# Mutating an antibody Fv against GemA

The target is the regulatory protein GemA from Sphingobacteriaceae, or possibly one domain of it. Its site is largely helical, mixing hydrophobic side chains with charged and polar ones.

Target sequence: MARTYTTIFAICKAHQLDYKDVVREYTGGETDSLRSLTDYQVENLEARLKALSKGDFKPKPGDAQRKKFISLAGKMRWGTTTLQIVKALDNWCLKQKYRKKLNDLNEAELNVLLTVFEAKVYSQYLSGIHK

Starting Fv: VH: EVQLEQSGAELMKPGASVKISCKATGYSFPLQGIEWIKQRPGHSLEWIGEIGIYSGVAYYNEKVKGKVTFTADASSNTAYMQLSSLTSEDSAVYYCARGFSGFDYWGQGTTLTVSS VL: DIELTQSPATLSVTPGDSVSLSCRASQSVNKNLHWYQQKSHESPRLLIKYASTRESGIPSRFSGSGSGTDFTLSINSVETEDFGVYFCQQRYSGSATFGGGTKLDIK

Co-folded model of the target and the binder:
């Protein structure tokens, strides 16, 4: 059976998502290529995208902030995998005023901590690079 | 190291139902899923199916039709597997796992014993 | 379903021996074949993914080879910690299946 990605592309376009980021998330970072997925995996991904789109297609509150945290920590080489980076971020978050892991913080708490992280942790990393 | 925490051992009577939980620690991405695997004593591993924690979309091995129901609670990052109409054939260790093709993270397992 | 047949069922060796474990698929899975170790009362541990790629933290004495239908897990110079059961697993068409396992026993 010839496989098509038309529905996945349409959903990604409608929500301003890069389909490669979607595939990378689905595969836990193993690939960003639709052609690497089996027919079952394409169907599964499509079904999950449709369900998330129908269910108000919004990320969990705070997911944008969590992604920013992960991006910044990755730039600082806090880990070589997403799981290592998230573990390191959890350790940092638990030492902050809310005493919660990255996934347990609500959007307001994430905004506060992301501001601190950028201003004090990431800024100091950038200063160290220029030494 | 341990990324998946499962509920404790269960001792059940035939005909009952049981619900086993698997809590993902750390951040779970909306498109990723939890896999469920059964292992009877002295037997190999048997894939039961998978569920997306945020989407609620589930896929089942055809061999478990009518036996198993997956649910999930995105707010607690927890997946659930319910087994119905229990028989002695359901006595096994049940694992939850993560992975795209190979399963690189496993829960500690939940032992289910079905005995009259 | 794609069946995976592992052989031998049991392999008795002395520490220091080198061994090869076989996994045969009923149809081609290309390189979509993964190897696990399971010790008594433990969860399986992924050793090799995609036939030959060793997982992080797995000792170099473990290696995998093969493609299509015939796959081999090799253990060079078996150590006492290596005894246990080894499973192969495929997910070529979406649903996963496991082989019956090879028990690696001390002679």
């Amino acid at each position: 059976m010839a496989r098509t990605y038309t529905t996945i592309f349409a959903i990604c376009k409608a929500h301003q998502l890069d389909y490669k980021d979607v595939v990378r998330e689905y595969t836990g970072g193993e690939t960003d290529s639709l052609r690497s997925l089996t027919d079952y995996q394409v169907e599964n991904l499509e079904a999950r995208l449709k369900a998330l789109s129908k269910g108000d297609f919004k990320p969990k509150p705070g997911d944008a902030q969590r992604k920013k945290f992960i991006s910044l920590a990755g730039k600082m080489r806090w880990g070589t995998t997403t799981l290592q980076i998230v573990k390191a971020l959890d350790n940092w978050c638990l030492k902050q005023k809310y005493r919660k892991k990255l996934n347990d913080l609500n959007e307001a708490e994430l905004n506060v901590l992301l501001t601190v992280f950028e201003a004090k942790v990431y800024s100091q990393y950038l200063s160290g690079i220029h030494k | 190291e341990v990324q998946l925490e499962q509920s404790g051992a269960e001792l059940m009577k035939p005909g009952a139902s049981v619900k086993i939980s698997c809590k993902a620690t750390g951040y779970s991405f909306p498109l990723q899923g939890i896999e469920w695997i059964k292992q009877r004593p002295g037997h190999s591993l048997e894939w039961i199916g998978e569920i997306g924690i945020y989407s609620g979309v589930a896929y089942y091995n055809e061999k478990v039709k009518g036996k198993v129901t997956f649910t999930a609670d995105a707010s607690s990052n927890t997946a659930y597997m319910q087994l119905s109409s229990l028989t002695s054939e359901d006595s096994a260790v049940y694992y939850c796992a993560r992975g795209f093709s190979g399963f690189d993270y496993w829960g500690q397992g939940t032992t289910l014993t079905v005995s009259s | 379903d794609i069946e995976l047949t592992q052989s031998p069922a049991t392999l008795s060796v002395t520490p220091g021996d080198s061994v090869s474990l076989s996994c045969r698929a009923s149809q081609s899975v290309n390189k979509n074949l993964h190897w696990y170790q399971q010790k008594s009362h433990e969860s399986p541990r992924l050793l090799i993914k995609y036939a030959s790629t060793r997982e992080s933290g797995i000792p170099s004495r473990f290696s995998g080879s093969g493609s299509g239908t015939d796959f081999t897990l090799s253990i060079n110079s078996v150590e006492t910690e290596d005894f246990g059961v080894y499973f192969c697993q495929q997910r070529y068409s979406g649903s996963a299946t496991f082989g019956g396992g090879t028990k690696l026993d001390i002679k």

All structures and binding changes here come from computation, not experiment. Numbering is sequential along each chain. Binder residues carry a VH or VL label, and unlabelled residues belong to GemA.

Initially, VH Leu31 nestles among Val22, Tyr26, Leu45, Leu49 and Leu52, while VH Phe100 lies against Tyr26, Leu37 and their neighbours. Each candidate is built on and compared with the working design, the best so far.

## VH Gln32→His

Problem: Would you expect VH Gln32→His to help this binder engage the target?

Solution: No, it should hinder engagement. This CDR-H1 glutamine hydrogen-bonds to the backbone of Glu25. Histidine only rests against that residue, perhaps because its ring cannot place a donor as the flexible amide does.

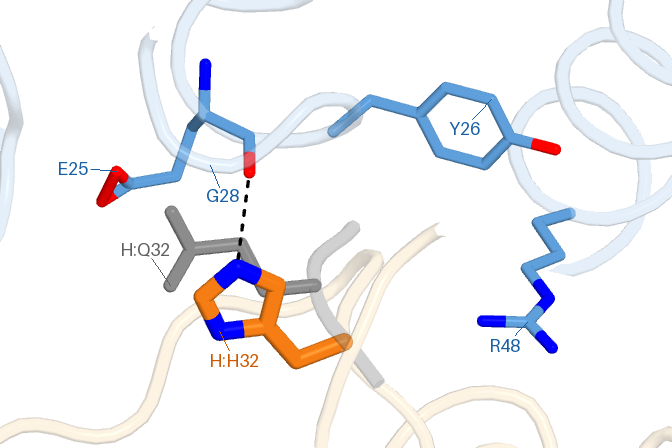
VH Gln32→His near Glu25 and Tyr26, with the old side chain gray, the new one orange and target residues blue. Each close-up shows one of several predicted models, with close polar atoms joined by dashes; the text counts only contacts that most of the models share.

## VH Tyr27→Pro/Leu31→Ile/Gly33→Glu/Tyr59→His

Problem: Is this candidate expected to keep, gain or lose binding?

Solution: Likely to lose binding. The mutations alter VH Leu31's hydrophobic fit and replace two tyrosines that touch GemA, including VH Tyr27 against Arg66, Ile70 and Val86. No reliable pose emerges, so the new contacts are unknown.

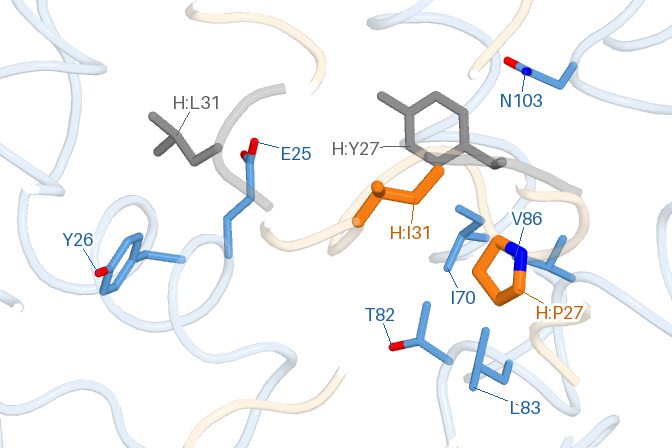
VH Leu31→Ile/Tyr27→Pro overlaid on the earlier pose, near Tyr26, Ile70 and Val86.

## VH Phe29→Ser and VL Asn30→Gly/Ser93→Thr/Gly94→Leu

Problem: Is the Fv predicted to bind better with these mutations?

Solution: No, about the same. VH Ser29 gives up the phenylalanine's contacts with Ile70 and Thr82, while VL Leu94 gains packing against Tyr40. Losses and gains may cancel.

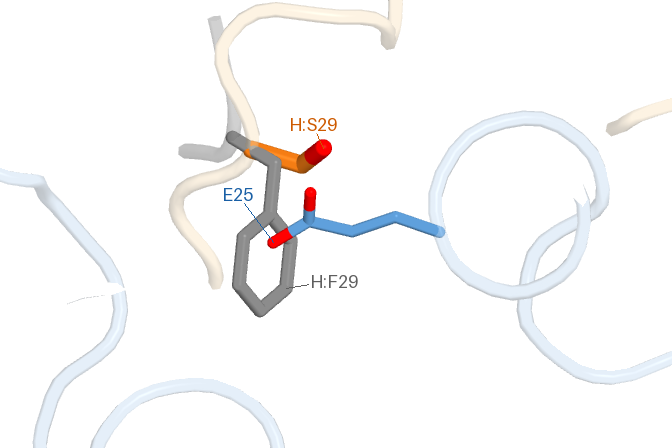
VH Phe29→Ser beside Glu25, with the old binder overlaid on the new pose.

## VH Tyr27→Ala/Pro30→Leu/Leu31→Phe/Gly52→Leu

Problem: Does this combination sacrifice binding strength?

Solution: No, predicted strength is preserved. The pose shifts and VH Ala27 loses the tyrosine's contacts. Possibly in compensation, VH Phe31 occupies the hydrophobic patch, VH Leu52 meets Arg48 and the VH Leu30 backbone hydrogen-bonds to Glu25.

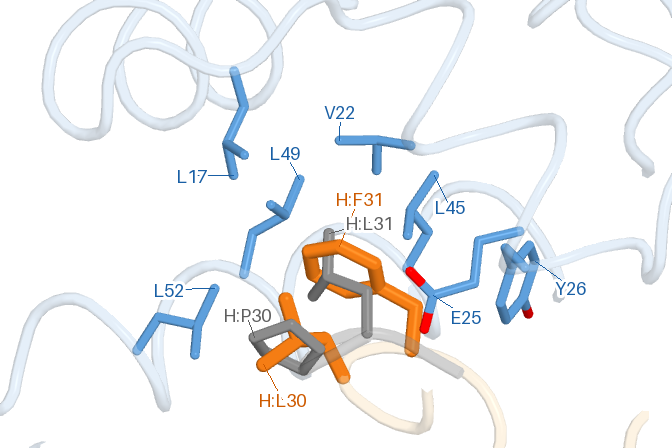
VH Leu31→Phe/Pro30→Leu near Val22, Glu25, Tyr26 and Leu52.

## VH Ser28→Thr/Pro30→Leu and VL Asn32→Tyr/Gly94→Leu

Problem: Which bin fits this candidate: stronger binder, weaker binder or no change?

Solution: No change is predicted. VH Leu30 reaches Phe57, VL Tyr32 hydrogen-bonds to the Ser36 backbone and VL Leu94 meets Tyr40. However, Tyr40 loses its hydrogen bond with VH Glu50 and its packing with VH Tyr59, which may offset the gains.

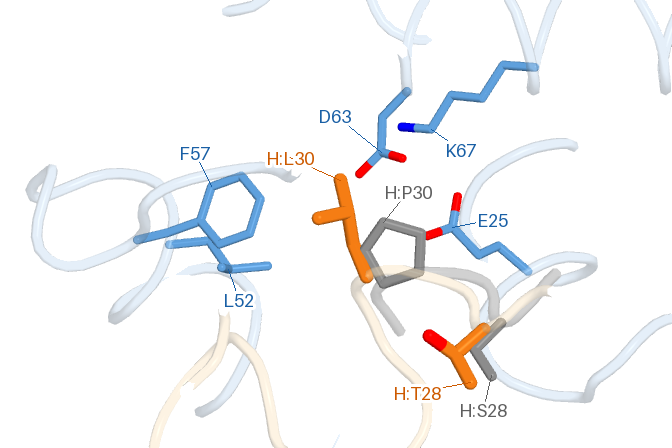
VH Pro30→Leu/Ser28→Thr near Glu25, Leu52 and Phe57.

## VH Gly52→Asp/Val57→Pro/Tyr105→Arg

Problem: What verdict describes the expected effect on binding?

Solution: Decline, and a steep one. The mutations replace VH Val57, which lies against Ala47 and Arg48, and VH Tyr105, which covers Leu83. Proline may distort CDR-H2, but without a dependable pose the cause stays open.

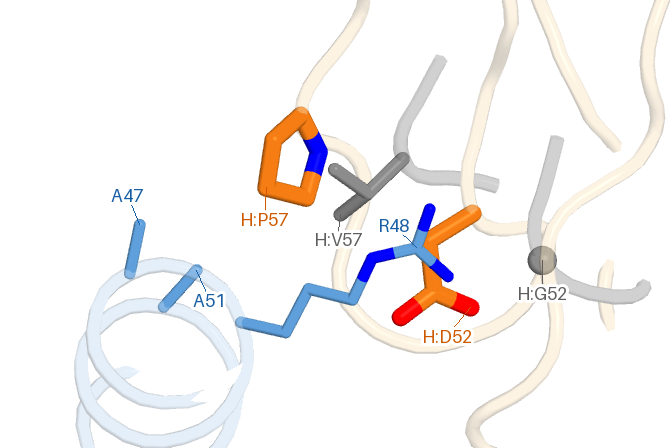
VH Val57→Pro/Gly52→Asp near Ala47, Arg48 and Ala51.

## VH Ile51→Pro

Problem: Would you expect VH Ile51→Pro to help engagement?

Solution: No, it should hinder engagement severely. The isoleucine only grazes Arg48, and the candidate cannot be placed with confidence. Proline restricts the backbone and removes its amide hydrogen, so the damage is plausibly structural.

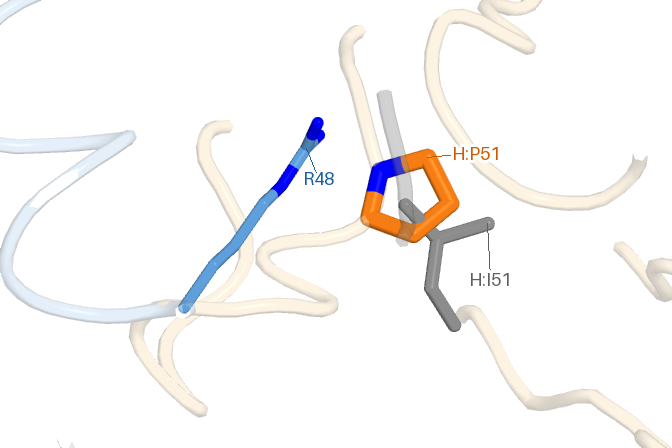
VH Ile51→Pro overlaid on the earlier pose, near Arg48.

## VL Gly94→Ala

Problem: Should VL Gly94→Ala keep, gain or lose binding?

Solution: Likely to gain binding. Glycine hardly reaches Tyr40, whereas alanine's methyl group settles against it and may also steady CDR-L3. VH Ser101 gains a hydrogen bond to Gln41, although VH Glu50 loses one to Asn44. This becomes the working design.

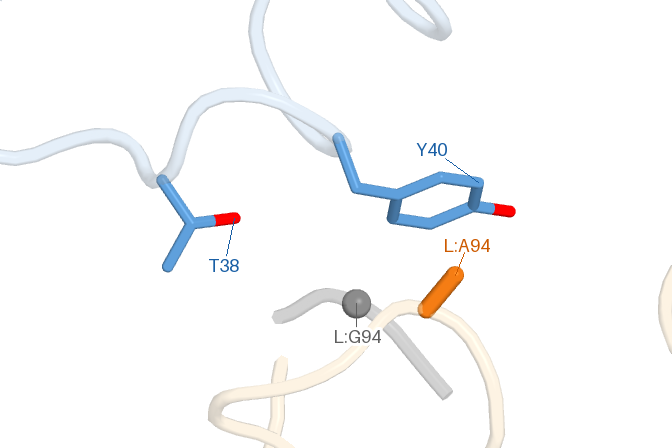
VL Gly94→Ala beside Thr38 and Tyr40.

## VH Phe29→Trp/Tyr59→Asp and VL Ala94→Val

Problem: Does the Fv bind better with these mutations?

Solution: No, it is predicted to bind worse. VH Trp29 trades Ile70 and Thr82 for Leu83. VH Asp59 hydrogen-bonds to Asn44 but gives up aromatic packing, while VL Val94 still touches Tyr40. No single mutation can be blamed.

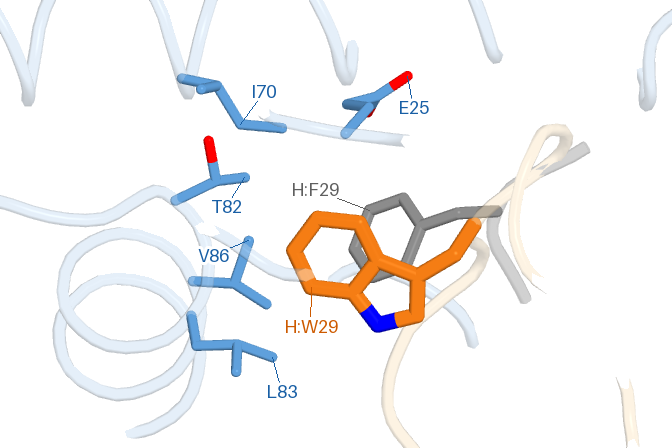
VH Phe29→Trp near Glu25, Ile70, Thr82 and Leu83.

## VH Tyr27→Leu/Gln32→Asp and VL Ala94→Tyr

Problem: Does this trio sacrifice binding strength?

Solution: Yes, predicted strength falls sharply. VH Asp32 might repel nearby Glu25, and VL Tyr94 might crowd Tyr40 where alanine fits. Both are guesses, since the candidate has no trustworthy pose.

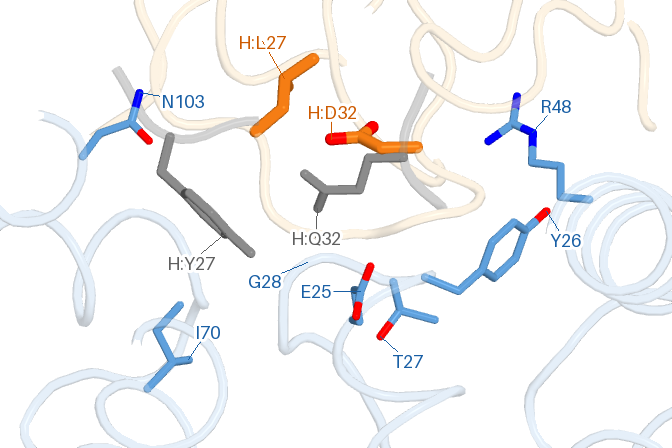
VH Tyr27→Leu/Gln32→Asp overlaid on the earlier pose, near Glu25, Arg48 and Ile70.

## VH Ser28→Thr and VL Tyr92→Glu/Ala94→His

Problem: Where does this candidate belong: stronger binder, weaker binder or no change?

Solution: Stronger binder, by prediction. VL His94 extends alanine's Tyr40 contact to Asn44, and the VL Arg91 backbone hydrogen-bonds to Tyr40, though VH Tyr59 lets go of both target residues. VH Thr28 and VL Glu92 make little or no contact, so histidine is a plausible but unproven cause. All three mutations carry forward.

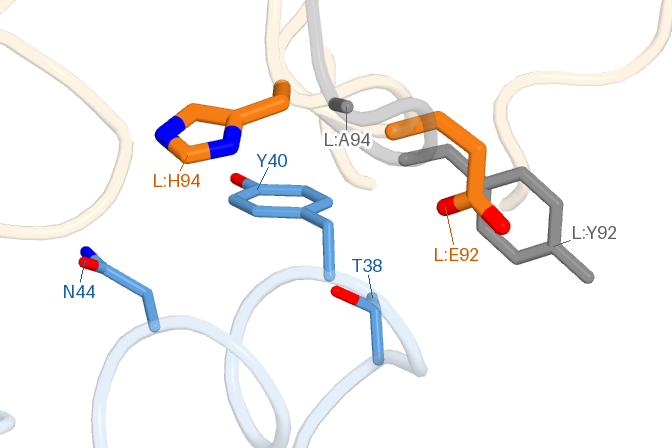
VL Ala94→His/Tyr92→Glu near Thr38, Tyr40 and Asn44.

## VH Gly52→Ala/Ser55→Gln and VL Ser93→Gly

Problem: What is the predicted consequence for binding?

Solution: Decline, by a wide margin. VH Ala52 and VH Gln55 both press against Arg48, while VH Leu31 loses its Glu25 hydrogen bond and Leu45 contact. Added bulk may unsettle CDR-H1, but the contacts do not explain so large a drop.

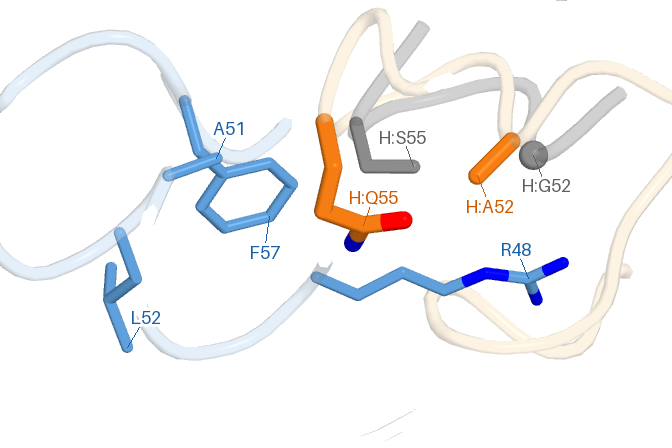
VH Ser55→Gln/Gly52→Ala near Arg48, Leu52 and Phe57.

## VH Pro30→Asp/Leu31→Gly and VL Glu92→Thr

Problem: Would you expect these mutations to help engagement?

Solution: No, they should hinder it. VH Gly31 retains a backbone hydrogen bond to Arg48 but loses all of leucine's packing. Vacating that hydrophobic patch is the likeliest cost.

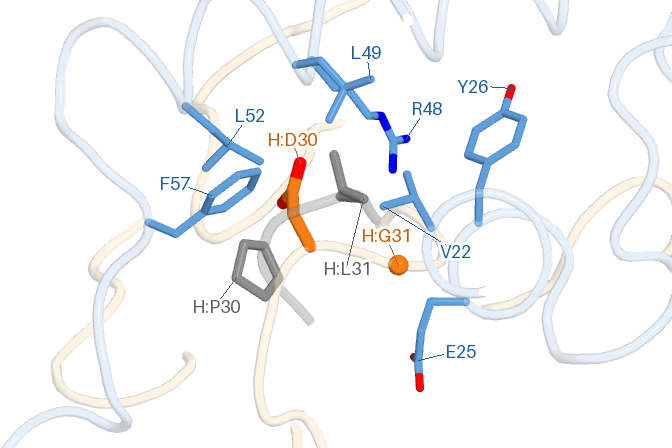
VH Leu31→Gly/Pro30→Asp near Val22, Tyr26, Arg48 and Leu49.

## VH Phe29→Ser/Pro30→Leu/Ser55→Asp/Ser101→Asn

Problem: Is this combination expected to keep, gain or lose binding?

Solution: Likely to gain binding. VH Asp55 keeps serine's packing and adds a salt bridge to Arg48, while VH Asn101 hydrogen-bonds to Gln41. VH Ser29 swaps aromatic packing for a hydrogen bond to the Glu25 backbone, and the VH Leu30 backbone bonds to Glu25 and Arg48. Better polar pairing probably helps, and all four mutations join the working design.

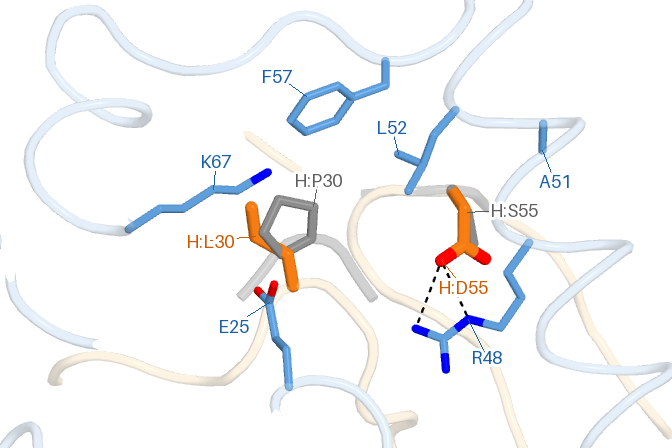
VH Ser55→Asp/Pro30→Leu near Glu25, Arg48 and Leu52.

## VH Phe100→Tyr/Tyr105→Ile and VL Glu92→Ile

Problem: Does the Fv bind better with this set?

Solution: No, predicted binding is worse. VH Tyr100 keeps phenylalanine's packing, but VH Ile105 no longer reaches Leu83, and two CDR-H1 backbone hydrogen bonds to Arg48 disappear. These losses may outweigh new bonds to Gln41, Tyr26 and Asn103.

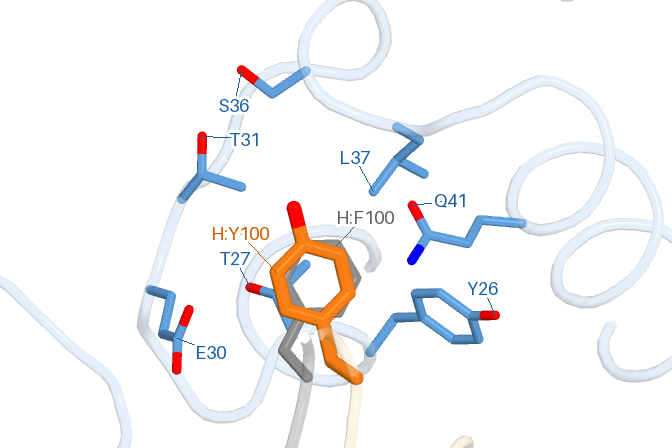
VH Phe100→Tyr near Tyr26, Glu30, Leu37 and Gln41.

## What GemA wants from a binder

The best design combines VH Ser28→Thr/Phe29→Ser/Pro30→Leu/Ser55→Asp/Ser101→Asn with VL Tyr92→Glu/Gly94→His. It is predicted to bind far better than the starting Fv, with a confidently modelled interface.

Final Fv: VH: EVQLEQSGAELMKPGASVKISCKATGYTSLLQGIEWIKQRPGHSLEWIGEIGIYDGVAYYNEKVKGKVTFTADASSNTAYMQLSSLTSEDSAVYYCARGFNGFDYWGQGTTLTVSS VL: DIELTQSPATLSVTPGDSVSLSCRASQSVNKNLHWYQQKSHESPRLLIKYASTRESGIPSRFSGSGSGTDFTLSINSVETEDFGVYFCQQRESHSATFGGGTKLDIK

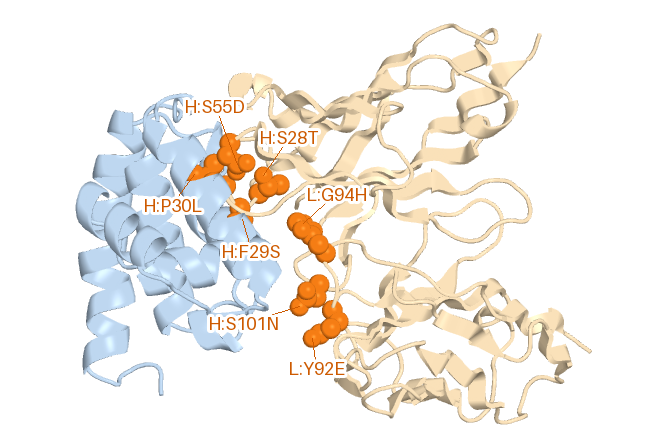
The final complex, with GemA pale blue, the binder pale orange and mutated side chains as orange spheres.

The predictions favor hydrophobic anchors: leucine or perhaps phenylalanine at VH 31 against Val22 and Tyr26, phenylalanine at VH 100 against Tyr26 and Leu37, and tyrosine at VH 105 over Leu83. At VL 94 they favor alanine or histidine against Tyr40, although only alanine's benefit is seen in isolation.

Around these anchors, they favor polar partners: aspartate at VH 55 for Arg48, asparagine at VH 101 for Gln41, and CDR-H1 hydrogen bonds to Glu25 and Arg48, with glutamine kept at VH 32. VL Lys49 and VL Tyr50, never mutated, pair with Glu30.

They disfavor proline at VH 51 and histidine at VH 32. Combined mutations also suggest avoiding glycine at VH 31, aspartate at VH 32 and proline at VH 57.